Antibody binding to S-adenosylmethionine decarboxylase proenzyme

The target is S-adenosylmethionine decarboxylase proenzyme from Eubacteriales: MKYSGYHLVIDLFGCNFDQLENTEYIIEMLKKLARALDTKIVAKAFHKFHPQGFSGALIISESHITIHTWPEDAYIGIDIFTCSKCFDPRKIVAYLKENLIFKKVEIKEILRGKID

The starting antibody Fv, numbered sequentially along each chain, is: VH: QVQLVESGGGVVQPGRSLRLSCAASGFTFSNGGIHWVRQAPGKGLEWVAVMYLKQNYTDYVDSVKGRFTISRDNSKNTLYLQMNRLRAEDTAVYYCARESWVEEPGPDYTSYYNEIVWGQGTTVTVSS VL: DIQMTQSPSSLSASVGDRVTITCRASQGIRYFLGWYQQKPGKAPKRLIYAADKLESGVPSRFSGSGSGTEFTLTISSVQPEDFVTYYCLQDLYIRWTFGGGTKVEIK

Predicted structure:
């Protein structure tokens, strides 16, 4: 069975407020994540909300990575969409553990665009 | 066989210093937070401080800020709590506690939740 | 800082009684609530994590419930070894907060 895309939906709970408020840190973390997934960044868009919170999107050669932070809820949502199933969720968790303070992570895989 | 062992407690006069150690065995300090929790005689548990090792991030309860400092020695796999200008109210059993992640089965994919491992405690008595 | 209000501070029970202990958080902590048992002279032992999940090796008479701001530890039929002190802990945030404790005493 084939699919056009693979979508990882990642929820991080118990995140550190100071990290989430540091927009520059979050942007650099996203860029490093893209490089850790062996993909090329082709475009980016970022928006900082008031009084806090951040949304970011990287267009990568494999499709995209997006993030939204809720510092007041100690929560981050990350989406990774790829045109092939080449990402190991365990590799992503290992990377997140190295870069972010959090108490729990949940990752779900959603298959997109059934071909057969 | 993950174990934490605290040491360095003792009896000291007010205004003096002590350094507590939290030594790890069965794992290497790399990720997660190491917390210090204390319990005064006949009292409840009080959070004191934390260090998140990979992020080199520390935080302290307000009553010890400026007096207590967490540091680490990676070569000895040990975390330290330097306690300066000790007061009678710092008298307590001091525990270290480590957060780590444990994989939990989920309906769609693996989730990770923290496990907490406690040491046995070391006693600090501050009295004249 | 988040406050955890634990009640009662003590209670008396007979062996076989149902015991209920509550914790209220000053703001939402989702399900990041643990219940701990502490015997005199010992380190705290976690019984319940994530509000309602039983730690491995903990007897099934212990159960937890609640989410958000209101949480309950229940001992369905208290045993002689259960007459000790219990604490709740919120660990959603970096600064942990314990409840004040509940001493369960034999009647």

All structures and binding outcomes here are computed predictions, not measurements.

Is heavy p.Asn31Asp with heavy p.Ser111Thr likely to harm binding? Yes, likely harmful. Originally, heavy Asn31 grazes target Lys97 and Glu98, and heavy Ser111 rests against target Glu106. The mutant cannot be placed reliably, so its contacts offer no explanation. The starting antibody remains the working design.

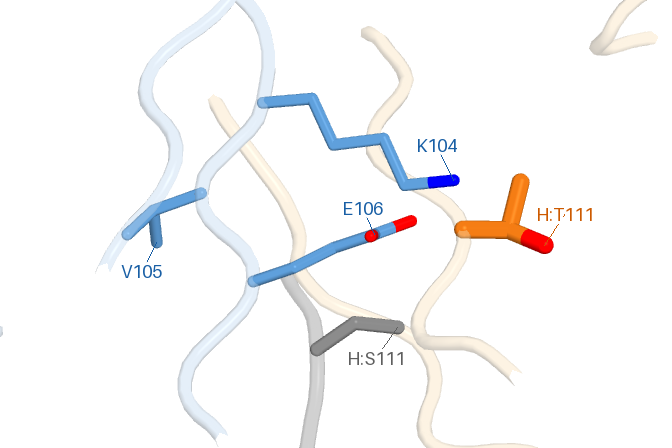
Heavy p.Ser111Thr is overlaid on the earlier pose near target Lys104, Val105 and Glu106, with the old side chain gray, the new orange and target residues blue. Throughout, dashed lines are the polar contacts of just the one model drawn; some don't hold up in repeat predictions, and the text doesn't count them.

If light p.Phe32Tyr and p.Leu92Asn go in, is the complex more or less stable? Much less stable, by prediction. Light Phe32 lies against target Phe13, Lys103 and Lys104, and light Leu92 against target Gly14. Added polarity may suit this patch poorly, but the mutant's binding position is uncertain.

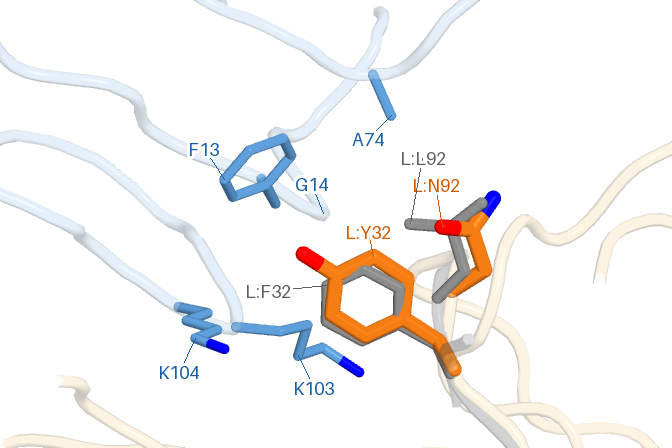
Light p.Phe32Tyr and p.Leu92Asn are overlaid near target Phe13, Gly14, Lys103 and Lys104.

What do heavy p.Asn31Asp and p.Asp108Asn do to binding? They greatly enhance predicted binding, and both enter the working design. Heavy Asp31 turns a glancing contact into a salt bridge with target Lys97, while heavy Asn108 keeps the contact with target Lys108. The bridge may help, but the same aspartate appears in the unfavorable first mutant, so it cannot take sole credit.

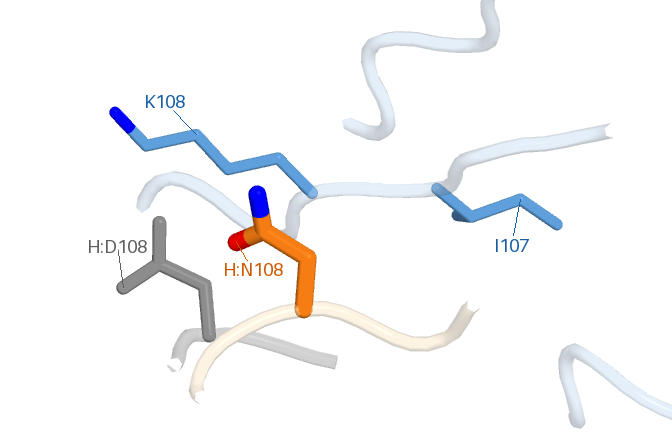
Heavy p.Asp108Asn appears beside target Ile107 and Lys108.

Is light p.Tyr93Asn likely to be harmful? Yes, likely harmful. The tyrosine, in CDR-L3, leans on target Ala74, whereas asparagine only brushes target Lys103. Light Phe32 also loses contact with target Lys104. The smaller, polar side chain probably cannot cover the alanine as the ring does.

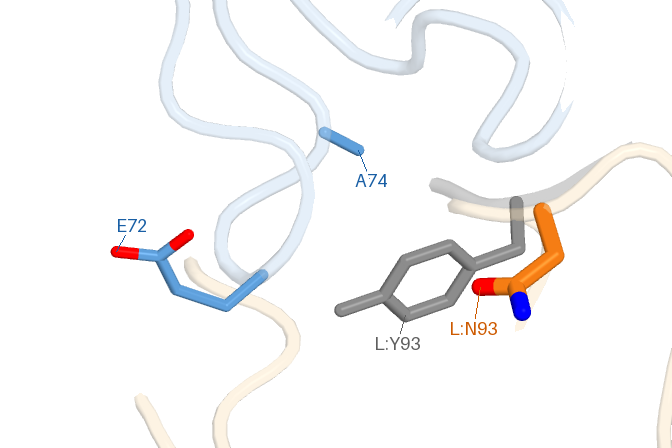
Light p.Tyr93Asn appears beside target Glu72 and Ala74.

With heavy p.Tyr109Leu, is the complex more or less stable? It is predicted to be far less stable. In the working design, this CDR-H3 tyrosine spans target Pro89, Arg90, Val93 and Ile107, sharing a backbone hydrogen bond with the last. Leucine retains only packing against target Ile107, suggesting that hydrophobicity cannot replace the ring's breadth.

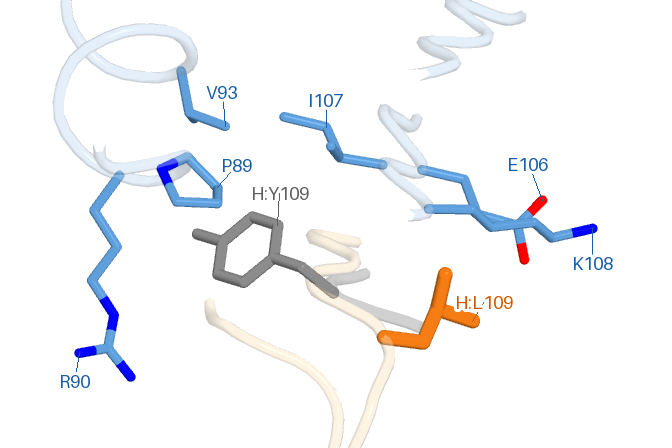
Heavy p.Tyr109Leu is shown with target Pro89, Arg90, Val93 and Ile107.

What does heavy p.Tyr52Pro do to binding? It severely impairs predicted binding. The CDR-H2 tyrosine sits against target Ile101, and the mutant has no dependable modelled position. Proline removes the aromatic surface and restricts the backbone, either of which could unsettle this loop.

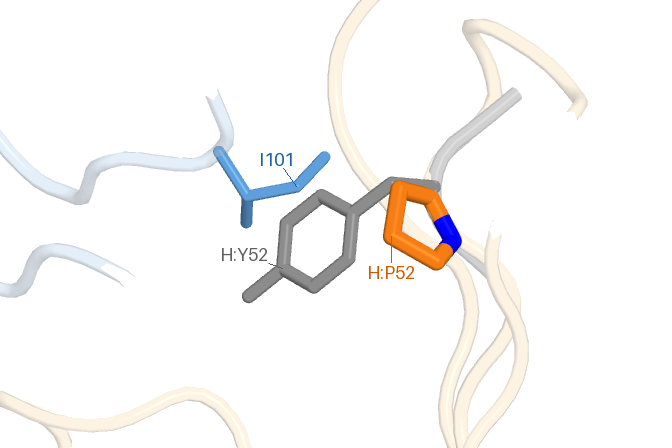
Heavy p.Tyr52Pro is overlaid on the earlier pose near target Ile101.

Are heavy p.Asn108Ile and p.Tyr113Lys likely to harm binding? Yes, likely very harmful. Heavy Asn108 touches target Lys108, while heavy Tyr113 lies against target Lys103 and pairs with its backbone. The mutant's contacts are uncertain. Another positive charge among target lysines could be repelled, although the isoleucine may also contribute.

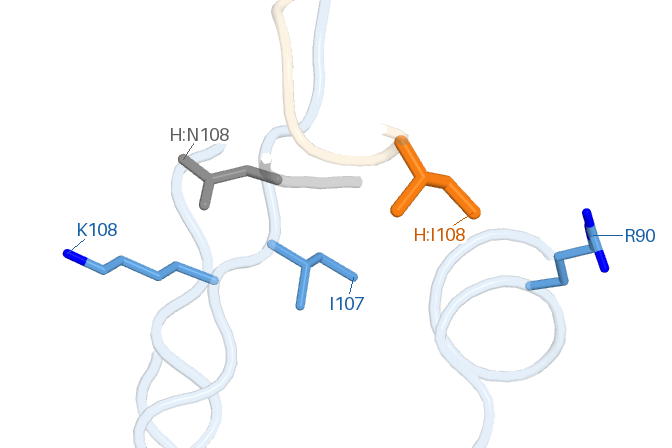
Heavy p.Asn108Ile is overlaid near target Arg90, Ile107 and Lys108.

If light p.Leu92Tyr goes in, is the complex more or less stable? More stable, by prediction, and the mutation is kept. Leucine contacts only target Gly14. Tyrosine also reaches target Phe13 and Ala74 and hydrogen-bonds to the backbone of target Gly14 and Asp73. Nearby, light Asp91 gains a backbone hydrogen bond to target Lys103. A ring with a polar tip seems to suit this mix of nonpolar surface and exposed backbone.

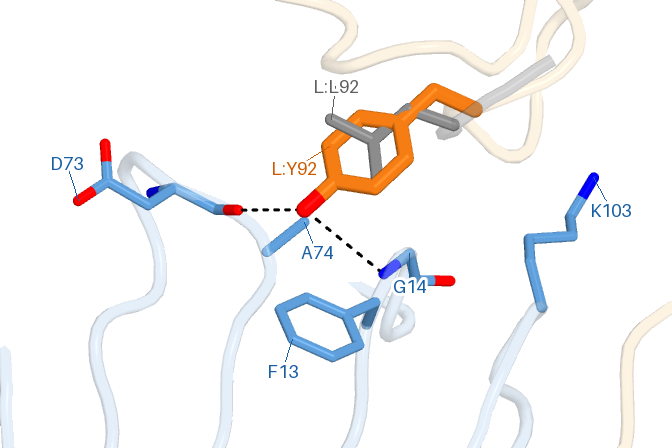
Light p.Leu92Tyr appears among target Phe13, Gly14, Asp73 and Ala74.

What do heavy p.Ser111Asp and light p.Asp91Asn do to binding? They leave predicted binding about unchanged, and neither is kept. Heavy Asp111 adds a salt bridge to target Lys97 and preserves backbone pairing with target Val105. Light Asn91 retains the backbone hydrogen bond to target Lys103. The contacts do not explain why the extra bridge brings no net gain.

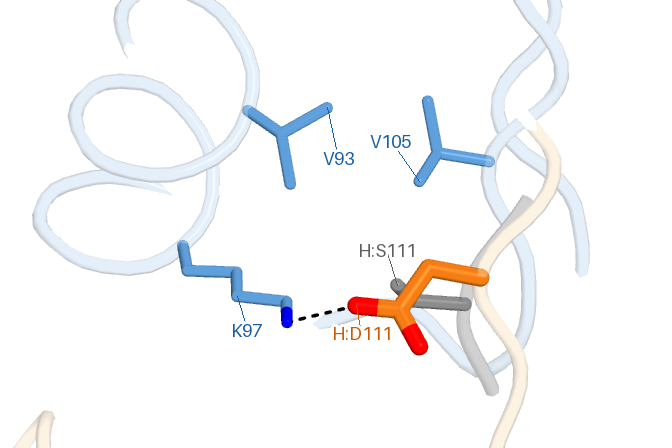
Heavy p.Ser111Asp is shown with target Val93, Lys97 and Val105.

Is heavy p.Glu99Ser with light p.Arg30Tyr and p.Tyr93Phe likely to be harmful? Yes, likely severely so. Beforehand, heavy Glu99 forms a salt bridge with target Lys103, light Arg30 meets target Phe13, and light Tyr93 meets target Ala74. Serine cannot supply that charge pair, a plausible cost, but no trustworthy arrangement emerges and the mutations' effects cannot be separated.

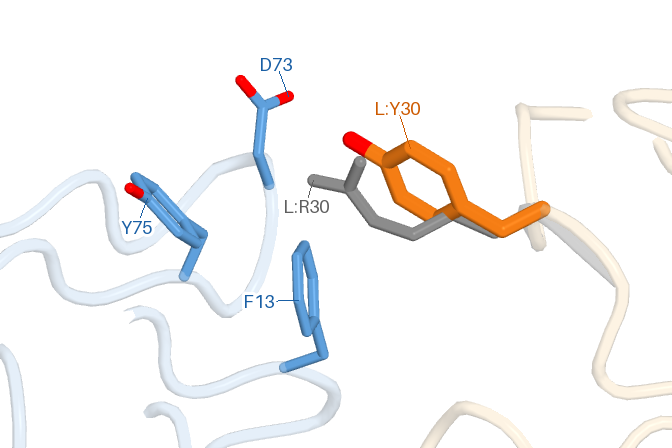
Light p.Arg30Tyr is overlaid near target Phe13, Asp73 and Tyr75.

With heavy p.Thr110Arg and light p.Tyr93Ile, is the complex more or less stable? Far less stable, as modelled. The threonine skims target residues 104 to 106. Arginine reaches target Pro89 and pairs with the backbone of target Ile107, but approaches target Arg90, while neighboring CDR-H3 contacts disappear. Light Ile93 gives up target Ala74 and only grazes target Lys103. Charge repulsion and lost packing could both matter.

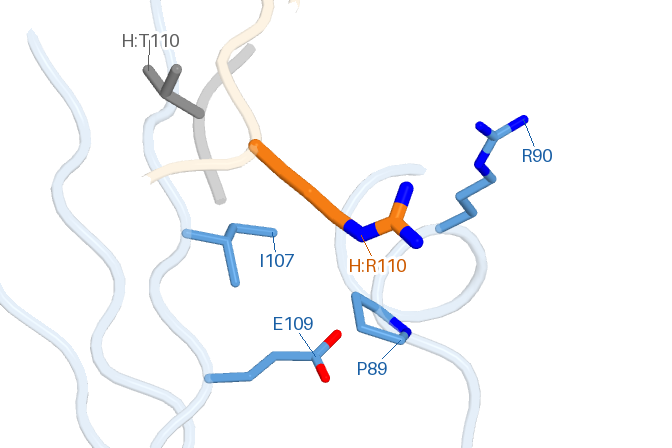
Heavy p.Thr110Arg appears near target Pro89, Arg90 and Ile107, with the old binder overlaid on the new pose.

What do heavy p.Glu99Asp and light p.Arg30Gly do to binding? They greatly impair predicted binding. The shorter acid still forms the salt bridge with target Lys103, but glycine loses arginine's contact with target Phe13. That loss, a looser CDR-L1 or poorer bridge geometry might be responsible.

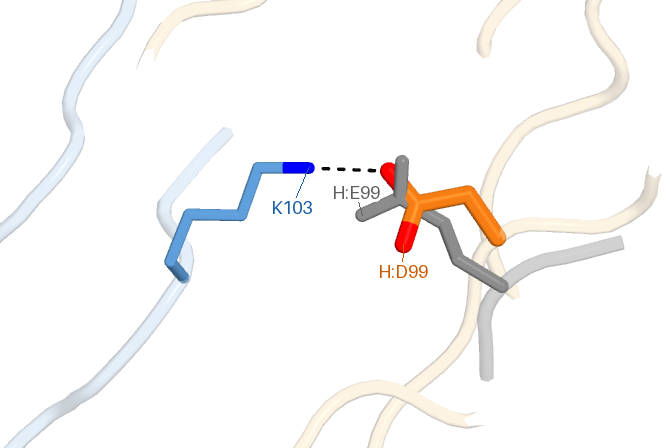
Heavy p.Glu99Asp appears beside target Lys103.

Are heavy p.Gly106Leu, heavy p.Asn114Leu and light p.Tyr31Asp likely to be harmful? No, likely beneficial, and all are carried forward. Heavy Asn114 has no lasting contact in the working design, whereas leucine lies against target Lys103 and pairs with its backbone. Heavy position 106 makes no consistent contact either way, and light position 31 loses a faint one with target Lys104. CDR-H3 also trades contacts, gaining a backbone bond to target Ile107 and losing one to target Val105. A better fit along this strand may explain the combined gain.

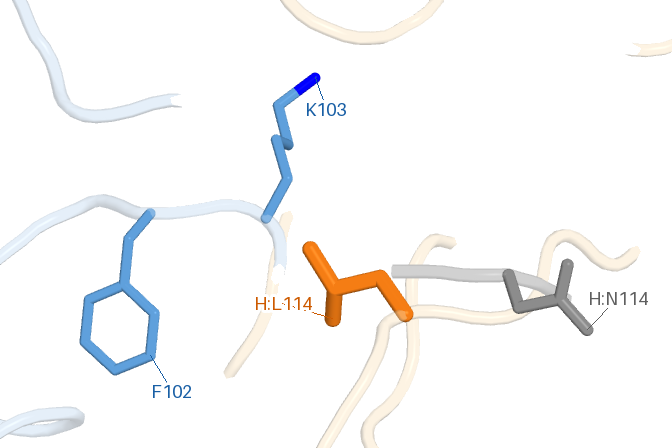
Heavy p.Asn114Leu is shown with target Phe102 and Lys103.

If heavy p.Thr110Asn and light p.Tyr93Met go in, is the complex more or less stable? It is expected to be less stable. Both positions keep their backbone hydrogen bonds, to target Ile107 and Lys103 respectively. However, methionine loses target Ala74, and heavy Leu114 loses its backbone bond with target Lys103. These losses may outweigh light Tyr92's added packing against target Asp73.

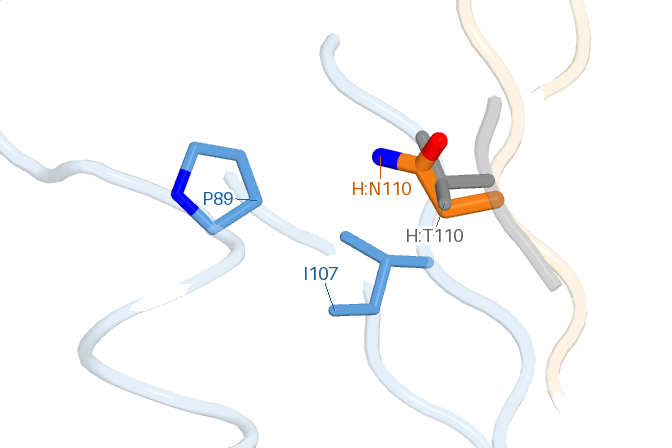
Heavy p.Thr110Asn appears beside target Pro89 and Ile107.

What do heavy p.Tyr52His and light p.Trp96Tyr do to binding? They enhance predicted binding and join the working design. Histidine keeps the contact with target Ile101, and light position 96 still just brushes target Lys103. Heavy Gln55 gains contacts with target Glu98 and Asn99, including a hydrogen bond to the former's backbone, although heavy Glu99 and light Ile94 lose some packing. The smaller rings may help indirectly by letting CDR-H2 settle closer.

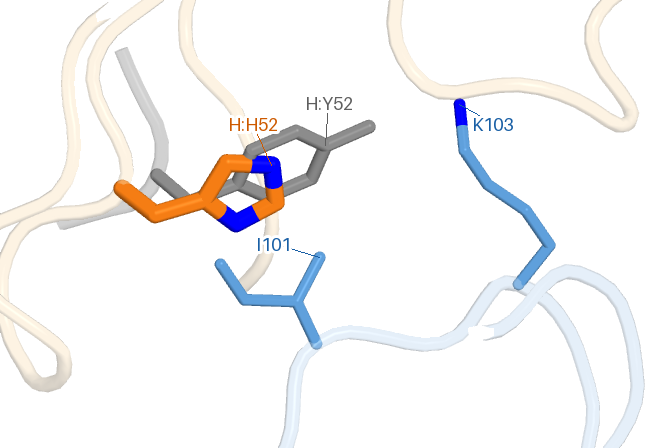
Heavy p.Tyr52His is shown with target Ile101 and Lys103.

With heavy p.Tyr112Trp and light p.Tyr92Val, is the complex more or less stable? Less stable, by prediction. Tryptophan keeps target Val93 and Val105 but exchanges target Lys97 for Ile107. Valine merely skims target Gly14 and Lys103, surrendering light Tyr92's packing and hydrogen bonds. That loss probably contributes, given the tyrosine's earlier benefit alone.

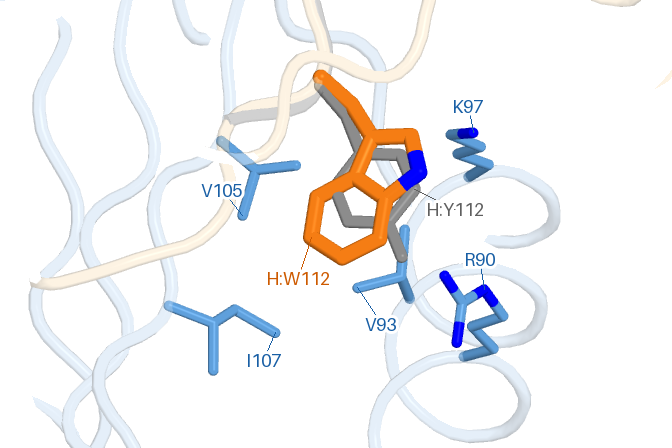
Heavy p.Tyr112Trp appears among target Val93, Lys97, Val105 and Ile107.

The best design carries heavy p.Asn31Asp, p.Tyr52His, p.Gly106Leu, p.Asp108Asn and p.Asn114Leu, with light p.Tyr31Asp, p.Leu92Tyr and p.Trp96Tyr. Its interface is confidently modelled, and it is predicted to bind far better than the start: VH: QVQLVESGGGVVQPGRSLRLSCAASGFTFSDGGIHWVRQAPGKGLEWVAVMHLKQNYTDYVDSVKGRFTISRDNSKNTLYLQMNRLRAEDTAVYYCARESWVEEPLPNYTSYYLEIVWGQGTTVTVSS VL: DIQMTQSPSSLSASVGDRVTITCRASQGIRDFLGWYQQKPGKAPKRLIYAADKLESGVPSRFSGSGSGTEFTLTISSVQPEDFVTYYCLQDYYIRYTFGGGTKVEIK

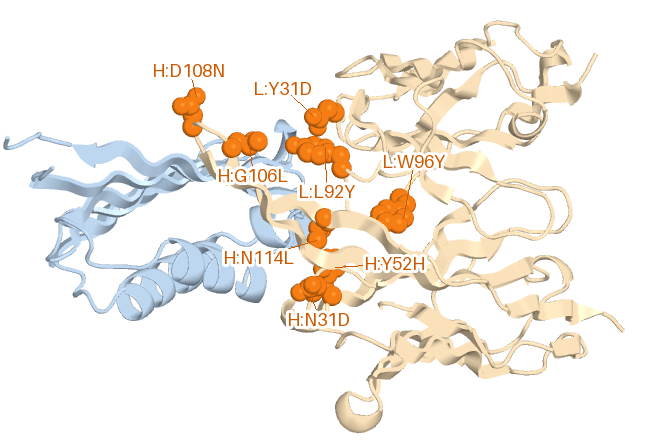
The whole complex shows the target in pale blue, the binder in pale orange and side chains changed from the start as orange spheres.

The predictions favor a CDR-H3 that follows the target strand from Lys103 to Lys108, with backbone hydrogen bonds from heavy Thr110, Tyr112 and Leu114. Aromatic heavy Trp101, Tyr109, Tyr112 and Tyr113 supply packing, while acidic heavy Glu99 and Glu103 pair with target Lys103 and Arg90. Around target Ile101, the favored design places rings at heavy 52 and 57 and a hydrogen-bonding glutamine at heavy 55.

Around target Phe13 and Ala74, the predictions favor tyrosines at light 92 and 93, each supported by a single-mutation comparison, alongside light Arg30 and Phe32. They argue against proline at heavy 52 and smaller, nonaromatic replacements at heavy 109 or light 92 and 93. More tentatively, since those mutations come paired with others, they disfavor positive charge at heavy 110 and 113, beside the target's own basic residues.